The target is UPF0301 protein Tbd_2579 from Thiobacillus denitrificans: MENVNLTNHFLIAMPGMVDPNFNGTLTYICDHSDQGALGVVVNRPIDLDLSTLFEQIGLSLPEGLHGEIVYFGGPVQTERGFVLHTPPLTFSSTLTVNDAVSLTTSKDVLEAVSQGAGPEKFIVSLGYAGWSAGQLEDELKQNAWLSVAADPQVIFDLAPEERLPAAMKLLGIDFASLSDEAGHA

The starting design is a 94-residue minibinder: SKYRLSEKERLRLIKKFRRKAGANIKDKGKEDEAARLLDEQLSNGFENLTEEQLEEFVEMAKDAFGDLSEEEAEELRLLLYSIWIKAKERKARR

Co-folded model of the target and the binder:
């Protein structure tokens, strides 16, 4: 338990989560170590269009992205943008999660999107979720969360209201996914 | 109580719903192991739930599958309640 690494996992908030920032949420963990954890809520849209955000920061939004929305990423630094994206391109302030996903907090990713040169798929969130050293492990011991290995398609290919149900289905698949494809007919 | 399924019965239902969720393990031994791991993960997650909170989880799980038949929804409820009862009884013995 204490040696578990939940980088690239979803946290599913269990019933009984009373914190209004996390009740009903699906959170993607970008980094988990003995120093703490960093995650982004991925299923909570806010009342802010991506076009409005780009206008506020002085960037044009390509026409194909009008109608995209901004998300609540968590309660920390809610004035700051956090961009989850695939492929895991590197920008000025990028945390590479794995071979499929990065988190970028520098404006240059949005400049690239404005110029038609951004990551193929992305979501923009305000704020993030943080855990101090040992805190996530304690919350798991208290059964505040179920965890499941993330599938990036849940983040990038589904509507926000579909993401939590899809993560719930991943619980049924997660322990099965690894092994015997070669042995079947 | 009807919710006191044997391990064998719980694992049968877990395998049924795992397949419905898309699991595709062909090796029977590995399929059995995966079902046991899910049974244990859910048992750990359920041990501190009230019945009302378990019912909320049952609704989350039904929504995840979408259009379950009435029979399938009752089987899912039976499964999740049986895991919860197992978890509560295990906690009470500690």
């Amino acid at each position: 338990m204490e040696n578990v690494n939940l980088t690239n996992h979803f946290l599913i908030a269990m019933p009984g989560m009373v914190d209004p920032n996390f009740n009903g949420t699906l959170t993607y963990i970008c980094d988990h170590s003995d120093q703490g954890a960093l995650g982004v809520v991925v299923n909570r849209p806010i009342d802010l269009d991506l076009s409005t955000l780009f206008e506020q920061i002085g960037l044009s939004l390509p026409e194909g992205l009008h109608g995209e929305i901004v998300y609540f990423g968590g309660p920390v630094q809610t004035e700051r943008g956090f961009v989850l994206h695939t492929p895991p391109l590197t920008f000025s302030s990028t945390l590479t999660v794995n071979d499929a996903v990065s988190l970028t907090t520098s404006k240059d990713v949005l400049e690239a999107v404005s110029q038609g040169a951004g990551p193929e798929k992305f979501i923009v969130s305000l704020g993030y979720a943080g855990w101090s050293a040992g805190q996530l492990e304690d919350e798991l011991k208290q059964n505040a969360w179920l965890s499941v290995a993330a599938d990036p398609q849940v983040i990038f290919d589904l509507a926000p209201e579909e993401r939590l149900p899809a993560a719930m289905k991943l619980l049924g698949i997660d322990f099965a996914s690894l092994s015997d494809e070669a042995g079947h007919a | 109580s009807k919710y006191r399924l044997s391990e064998k019965e719980r694992l049968r239902l877990i395998k049924k719903f795992r397949r419905k969720a898309g699991a595709n393990i062909k090796d029977k031994g590995k399929e059995d192991e995966a079902a046991r791991l899910l049974d244990e993960q859910l048992s750990n997650g359920f041990e501190n739930l009230t019945e009302e909170q378990l019912e909320e989880f049952v609704e989350m799980a039904k929504d995840a599958f979408g259009d379950l038949s009435e029979e399938e929804a009752e089987e899912l409820r039976l499964l999740l309640y049986s895991i919860w009862i197992k978890a509560k009884e295990r906690k009470a013995r500690r």

The site includes the target's M14 and P15 loop, a stretch from N143 to S147, and a largely hydrophobic surface from P165 to F175. The binder meets it with three helices. All structures and outcomes here are computed, with no experiment to confirm them. Each variant is built on and compared with the best so far, called the working design.

Q: Binder L37, in helix 2, rests against target F175. What does L37W do?

A: It is probably harmful in the prediction, and is dropped. The binder shifts, and W37 finds no stable partner. The bulky indole may not fit where leucine does.

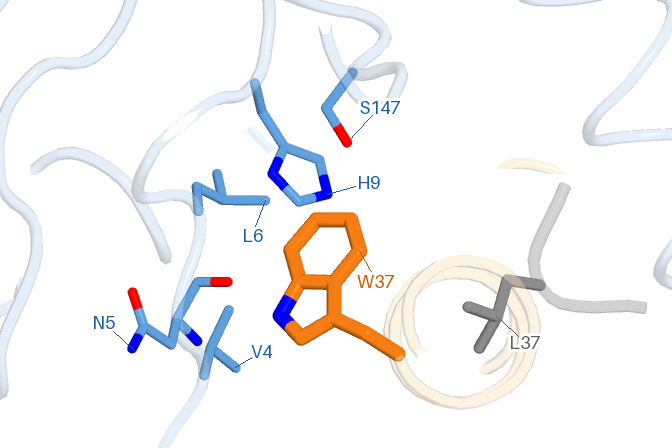
L37W, with the old binder overlaid on the new pose, showing the old side chain in gray, the new in orange, and target V4, N5, L6, H9 and S147 in blue. Dashes in these pictures mark polar contacts in a single prediction; the discussion ignores those that don't recur across predictions.

Q: Binder D63, in helix 3, only grazes target P165. How does D63A fare?

A: It ranks far lower, so D63 stays. Alanine grazes P165 too, while binder Q53 and E56 lose touch with target P15. The contacts at position 63 do not explain so large a drop.

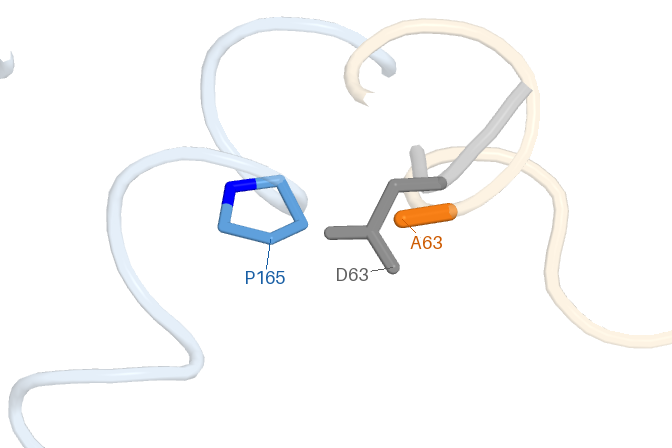
D63A beside target P165.

Q: Binder Q53, also in helix 3, lies against target P15. What happens with Q53D?

A: Predicted affinity is far lower, and the change is discarded. The binder can no longer be placed reliably. A negative charge may be poorly suited to this nonpolar loop.

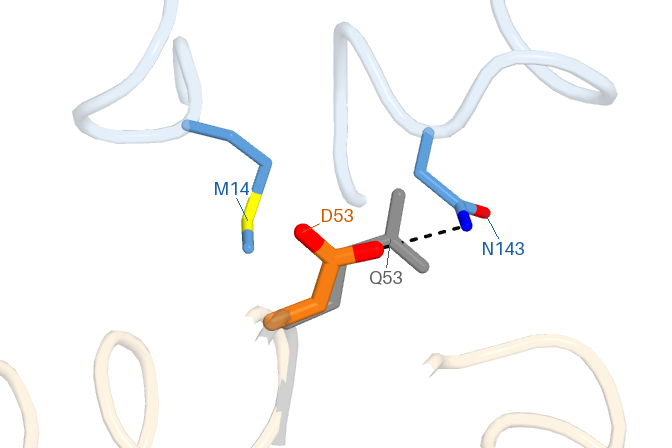
Q53D with target M14 and N143, the old binder overlaid on the new pose.

Q: In helix 2, binder L38 touches target L171 and F175, and the backbone of binder N44 hydrogen-bonds to target N143. What about L38I with N44H?

A: The pair is predicted to be very harmful and is not kept. Its position on the target becomes uncertain. Isoleucine's branch near the backbone could disturb the packing, but either change may be responsible.

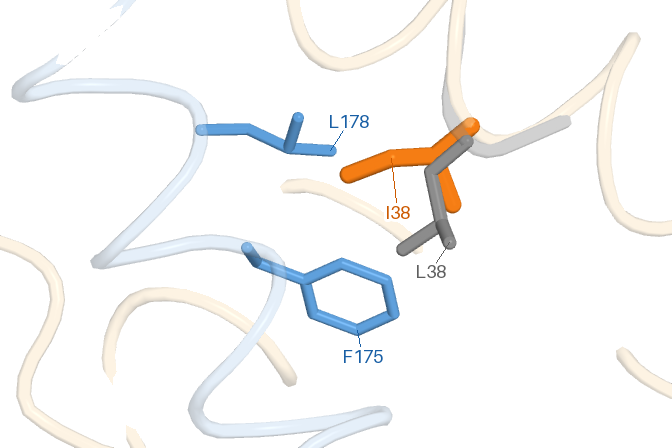
L38I with target F175 and L178, the old binder overlaid on the new pose.

Q: Binder R18, in helix 1, leans on target G172 and hydrogen-bonds to its backbone. How does R18V compare?

A: It ranks lower, so arginine remains. Valine only brushes G172, the binder shifts, and binder L37 and F46 part from target F175 and M14. New hydrogen bonds near the target's C-terminus apparently cannot replace arginine's reach and polar tip.

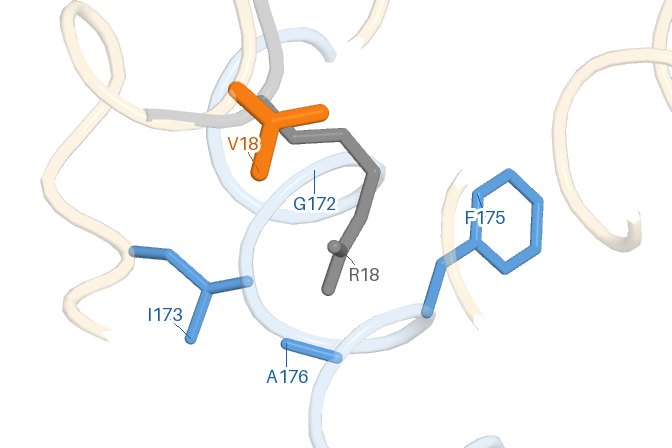
R18V near target G172, I173, F175 and A176.

Q: Binder G45, in helix 2, sits at the edge of contact with target M14, N143 and L146. What does G45A bring?

A: It is predicted to be helpful and becomes the working design. Alanine touches the same residues just as lightly, so new contacts do not explain the gain. It may steady the helix, since alanine favors that conformation much more than glycine does.

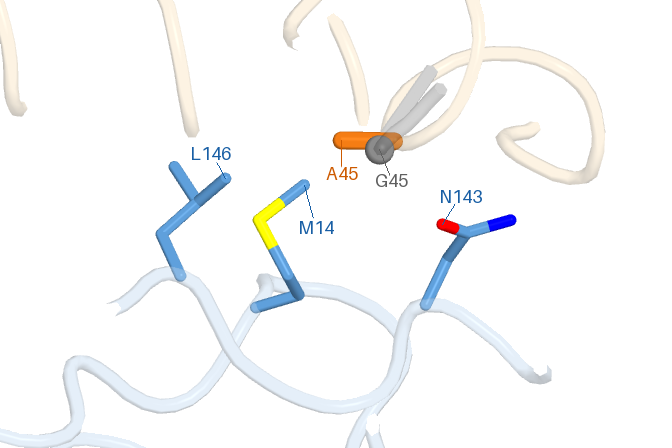
G45A among target M14, N143 and L146.

Q: Binder Q41, in helix 2, now meets target F175 and L178, while A45 skims target M14, N143 and L146. What follows from Q41V with A45L?

A: Predicted affinity is lower, and neither is kept. V41 retains only F175. L45 presses on all three neighbors and gains a backbone hydrogen bond to N143, but binder N44 loses its own. Leucine may crowd the spot, or valine may be too short.

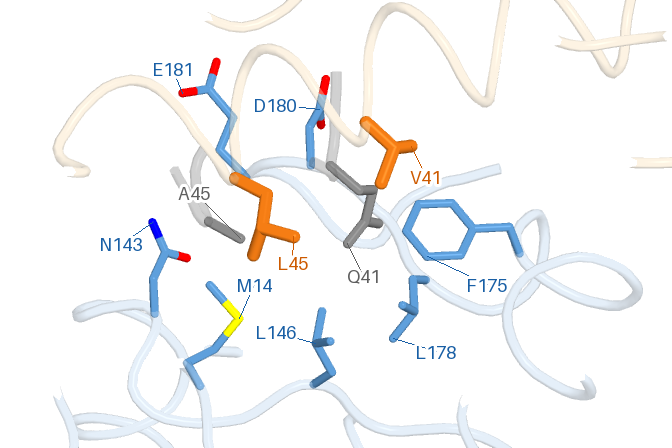
A45L and Q41V with target M14, N143, L146, F175 and L178.

Q: Binder L49, in the loop before helix 3, contacts target M14. Does L49M matter?

A: It is predicted to be harmless, with no gain, so L49 stays. Methionine settles against target P15 instead, plausibly an even trade of nonpolar contacts.

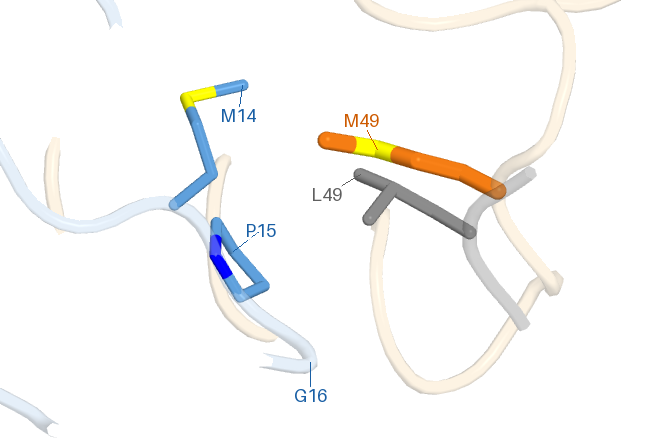
L49M beside target M14, P15 and G16.

Q: Binder F46, in helix 2, sits against target M14, and binder Q53 against target P15 and G16. How do F46Y and Q53V fare together?

A: The variant ranks far lower and is set aside. Y46 has no lasting contact, V53 just reaches M14, and binder L49 lets go of M14. Tyrosine's hydroxyl may be unwelcome in this hydrophobic cluster, though valine, a poor helix former, could also be the cause.

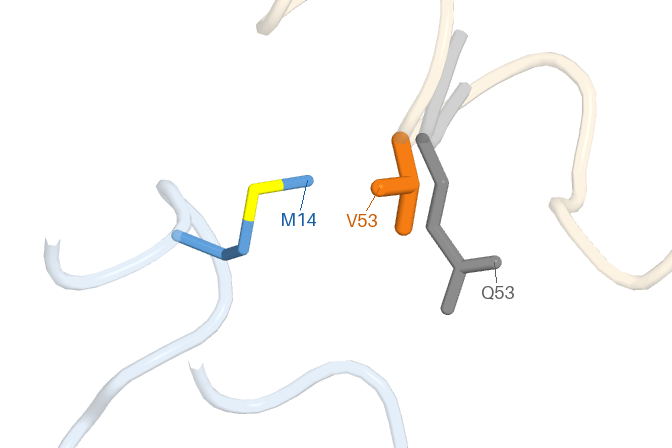
Q53V with target M14, the old binder overlaid on the new pose.

Q: Binder L37 now touches target L178, and binder M60, in helix 3, spans target P15 and M168. What about L37F plus M60E?

A: The pair is predicted to be harmful and is dropped. F37 reaches both F175 and L178, but E60 keeps only a faint contact with M168. Putting a charge on a hydrophobic patch is a likely cost, although the two changes are not tested separately.

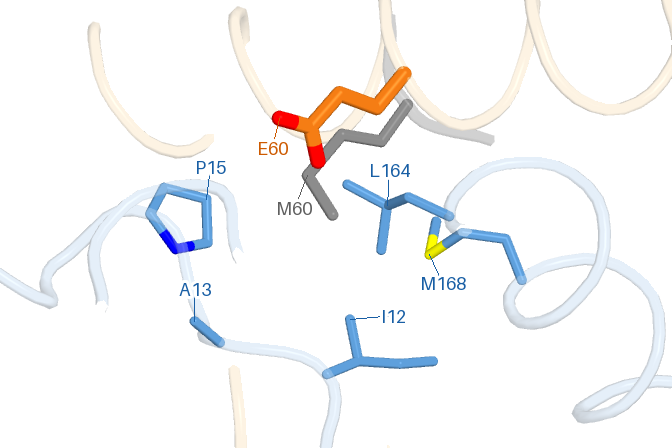
M60E with target I12, A13, P15, L164 and M168.

Q: Binder A21, in helix 1, touches target K169, while binder loop residue N48 has no regular partner. What do A21W and N48S do?

A: The variant ranks about the same, and the working design stands. W21 spreads over target M168, K169, G172 and I173, and S48 brushes target N143. There seems to be room for a large ring, but the pair's extra contact brings no evident benefit.

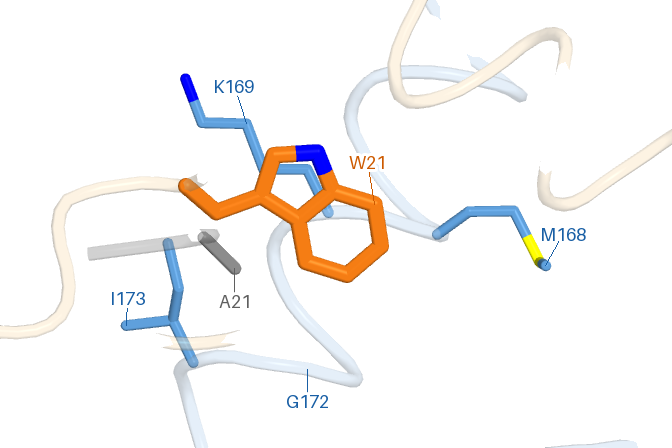
A21W against target M168, K169, G172 and I173.

Q: Binder Q41 contacts target F175 and L178, and binder Q53 contacts target P15 and G16. What happens with Q41K and Q53G?

A: Predicted affinity is higher, and both enter the working design. K41 lies along target L146 and hydrogen-bonds to the backbone of target S147, while G53 hardly reaches P15. Lysine's nonpolar stem and charged tip may suit that strand, and glycine may let helix 3 settle. Neither can be credited alone.

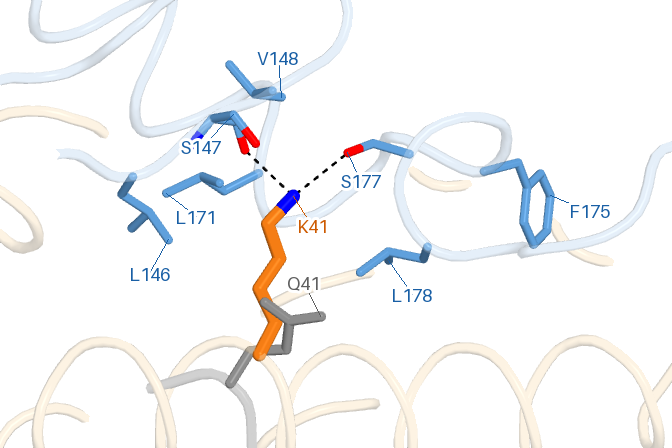
Q41K with target L146, S147, F175 and L178.

Q: Binder L11, in helix 1, makes no consistent contact with the target. What is the effect of L11E?

A: It ranks slightly higher and is carried forward. E11 also stays off the interface, though binder L38 and K41 gain contact with target F175. Any benefit is presumably indirect, perhaps from glutamate pairing with the helix's many positive residues.

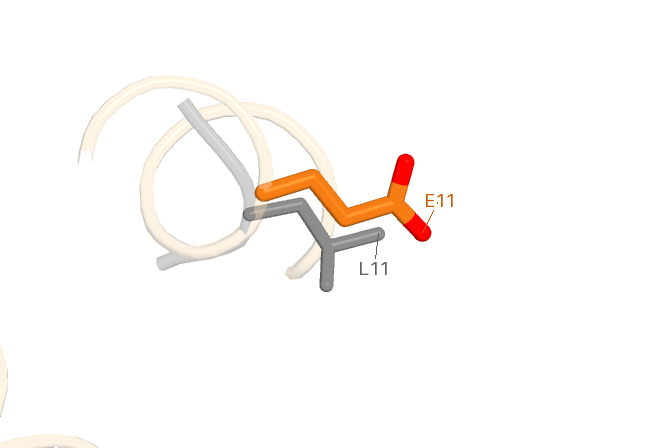
L11E, with no target residue close enough to draw.

Q: Binder D63 still lightly touches target P165. How does D63I fare?

A: Predicted affinity is essentially unchanged, so D63 is retained. Isoleucine makes fuller contact with P165. Since alanine does badly here and isoleucine does not, side-chain size may matter more than charge.

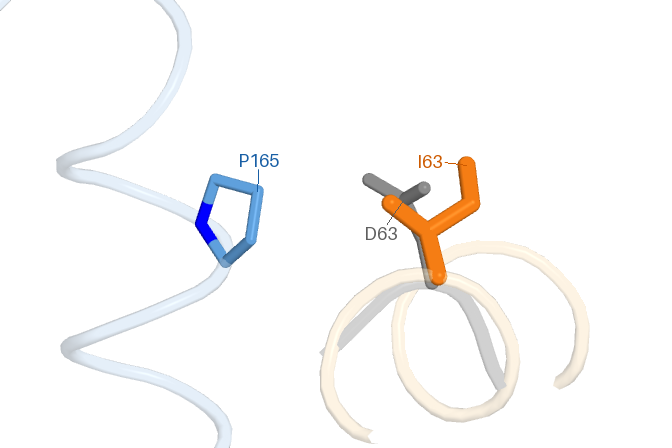
D63I beside target P165.

Q: Binder A23, in the loop after helix 1, rests on target I173. What does A23W do?

A: It is predicted to be harmless but no better, and is not adopted. W23 hydrogen-bonds to the backbone of target K169 and touches target L170, G172, I173, G183 and H184. Binder R18, L38 and A64 each lose a contact, which may cancel the gains.

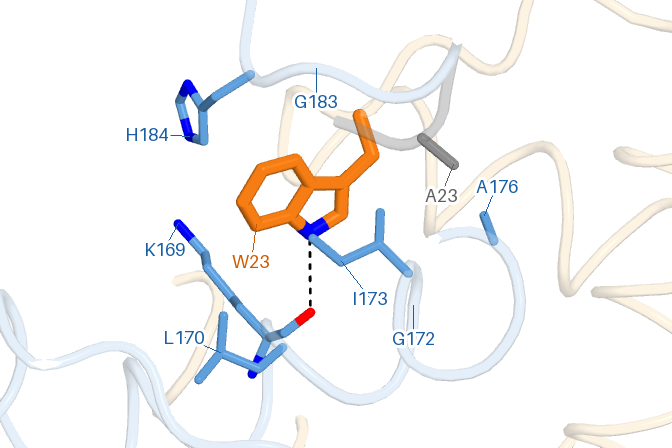
A23W among target K169, L170, G172, I173, G183 and H184.

Q: Binder A45 remains in light contact with target M14, N143 and L146. What about A45Q?

A: It ranks lower, so alanine stays. Glutamine meets M14 and L146 and hydrogen-bonds to the backbones of target N143 and W145. However, binder K41 loses L146 and binder R18 loses its bond to target D174. As may be true of leucine, a larger side chain seems to displace other contacts.

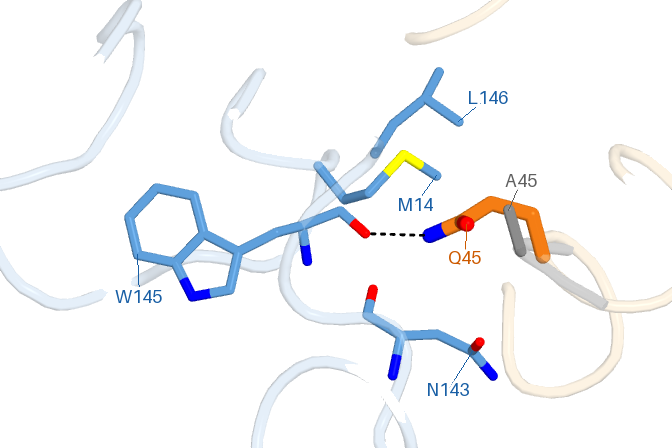
A45Q with target M14, N143, W145 and L146.

The best design overall carries L11E, Q41K, G45A and Q53G, and ranks far higher than the start, with a confidently predicted interface: SKYRLSEKERERLIKKFRRKAGANIKDKGKEDEAARLLDEKLSNAFENLTEEGLEEFVEMAKDAFGDLSEEEAEELRLLLYSIWIKAKERKARR

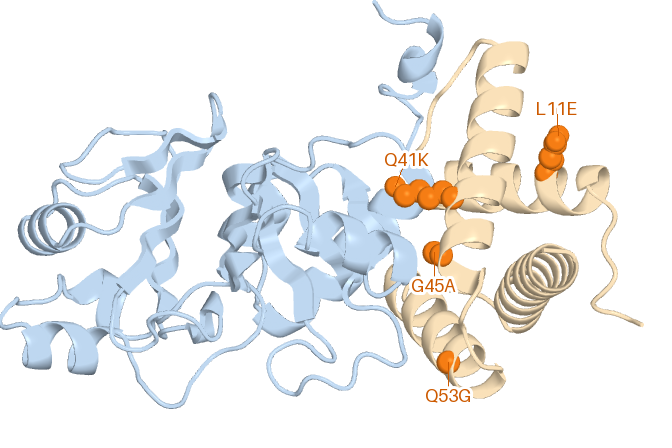
The final complex, with the target pale blue, the binder pale orange and the changed side chains as orange spheres.

The predictions favor a binder that covers two hydrophobic patches. Binder F46, L49, F57, M60 and A64 cover the one formed by target M14, P15, L146 and M168, while binder A34, L37 and L38 gather around target F175. These positions appear best kept nonpolar and near their present size.

Long, positively charged side chains supply polar anchors. Binder R18 bonds to the backbones of target G172 and D174, and binder K41 bonds to the backbone of target S147 and forms a salt bridge with D174. Alanine is preferred at binder position 45, and glutamate slightly so at 11. Glycine works at 53 alongside K41, and 63 accepts aspartate or isoleucine but not alanine.

The predictions argue against acidic residues at binder position 53 and possibly 60, valine at 18, large side chains at 45, and probably tryptophan at 37. Extra contact alone is a poor guide: variants with tryptophan at 21 or 23 touch more of the target without raising predicted affinity.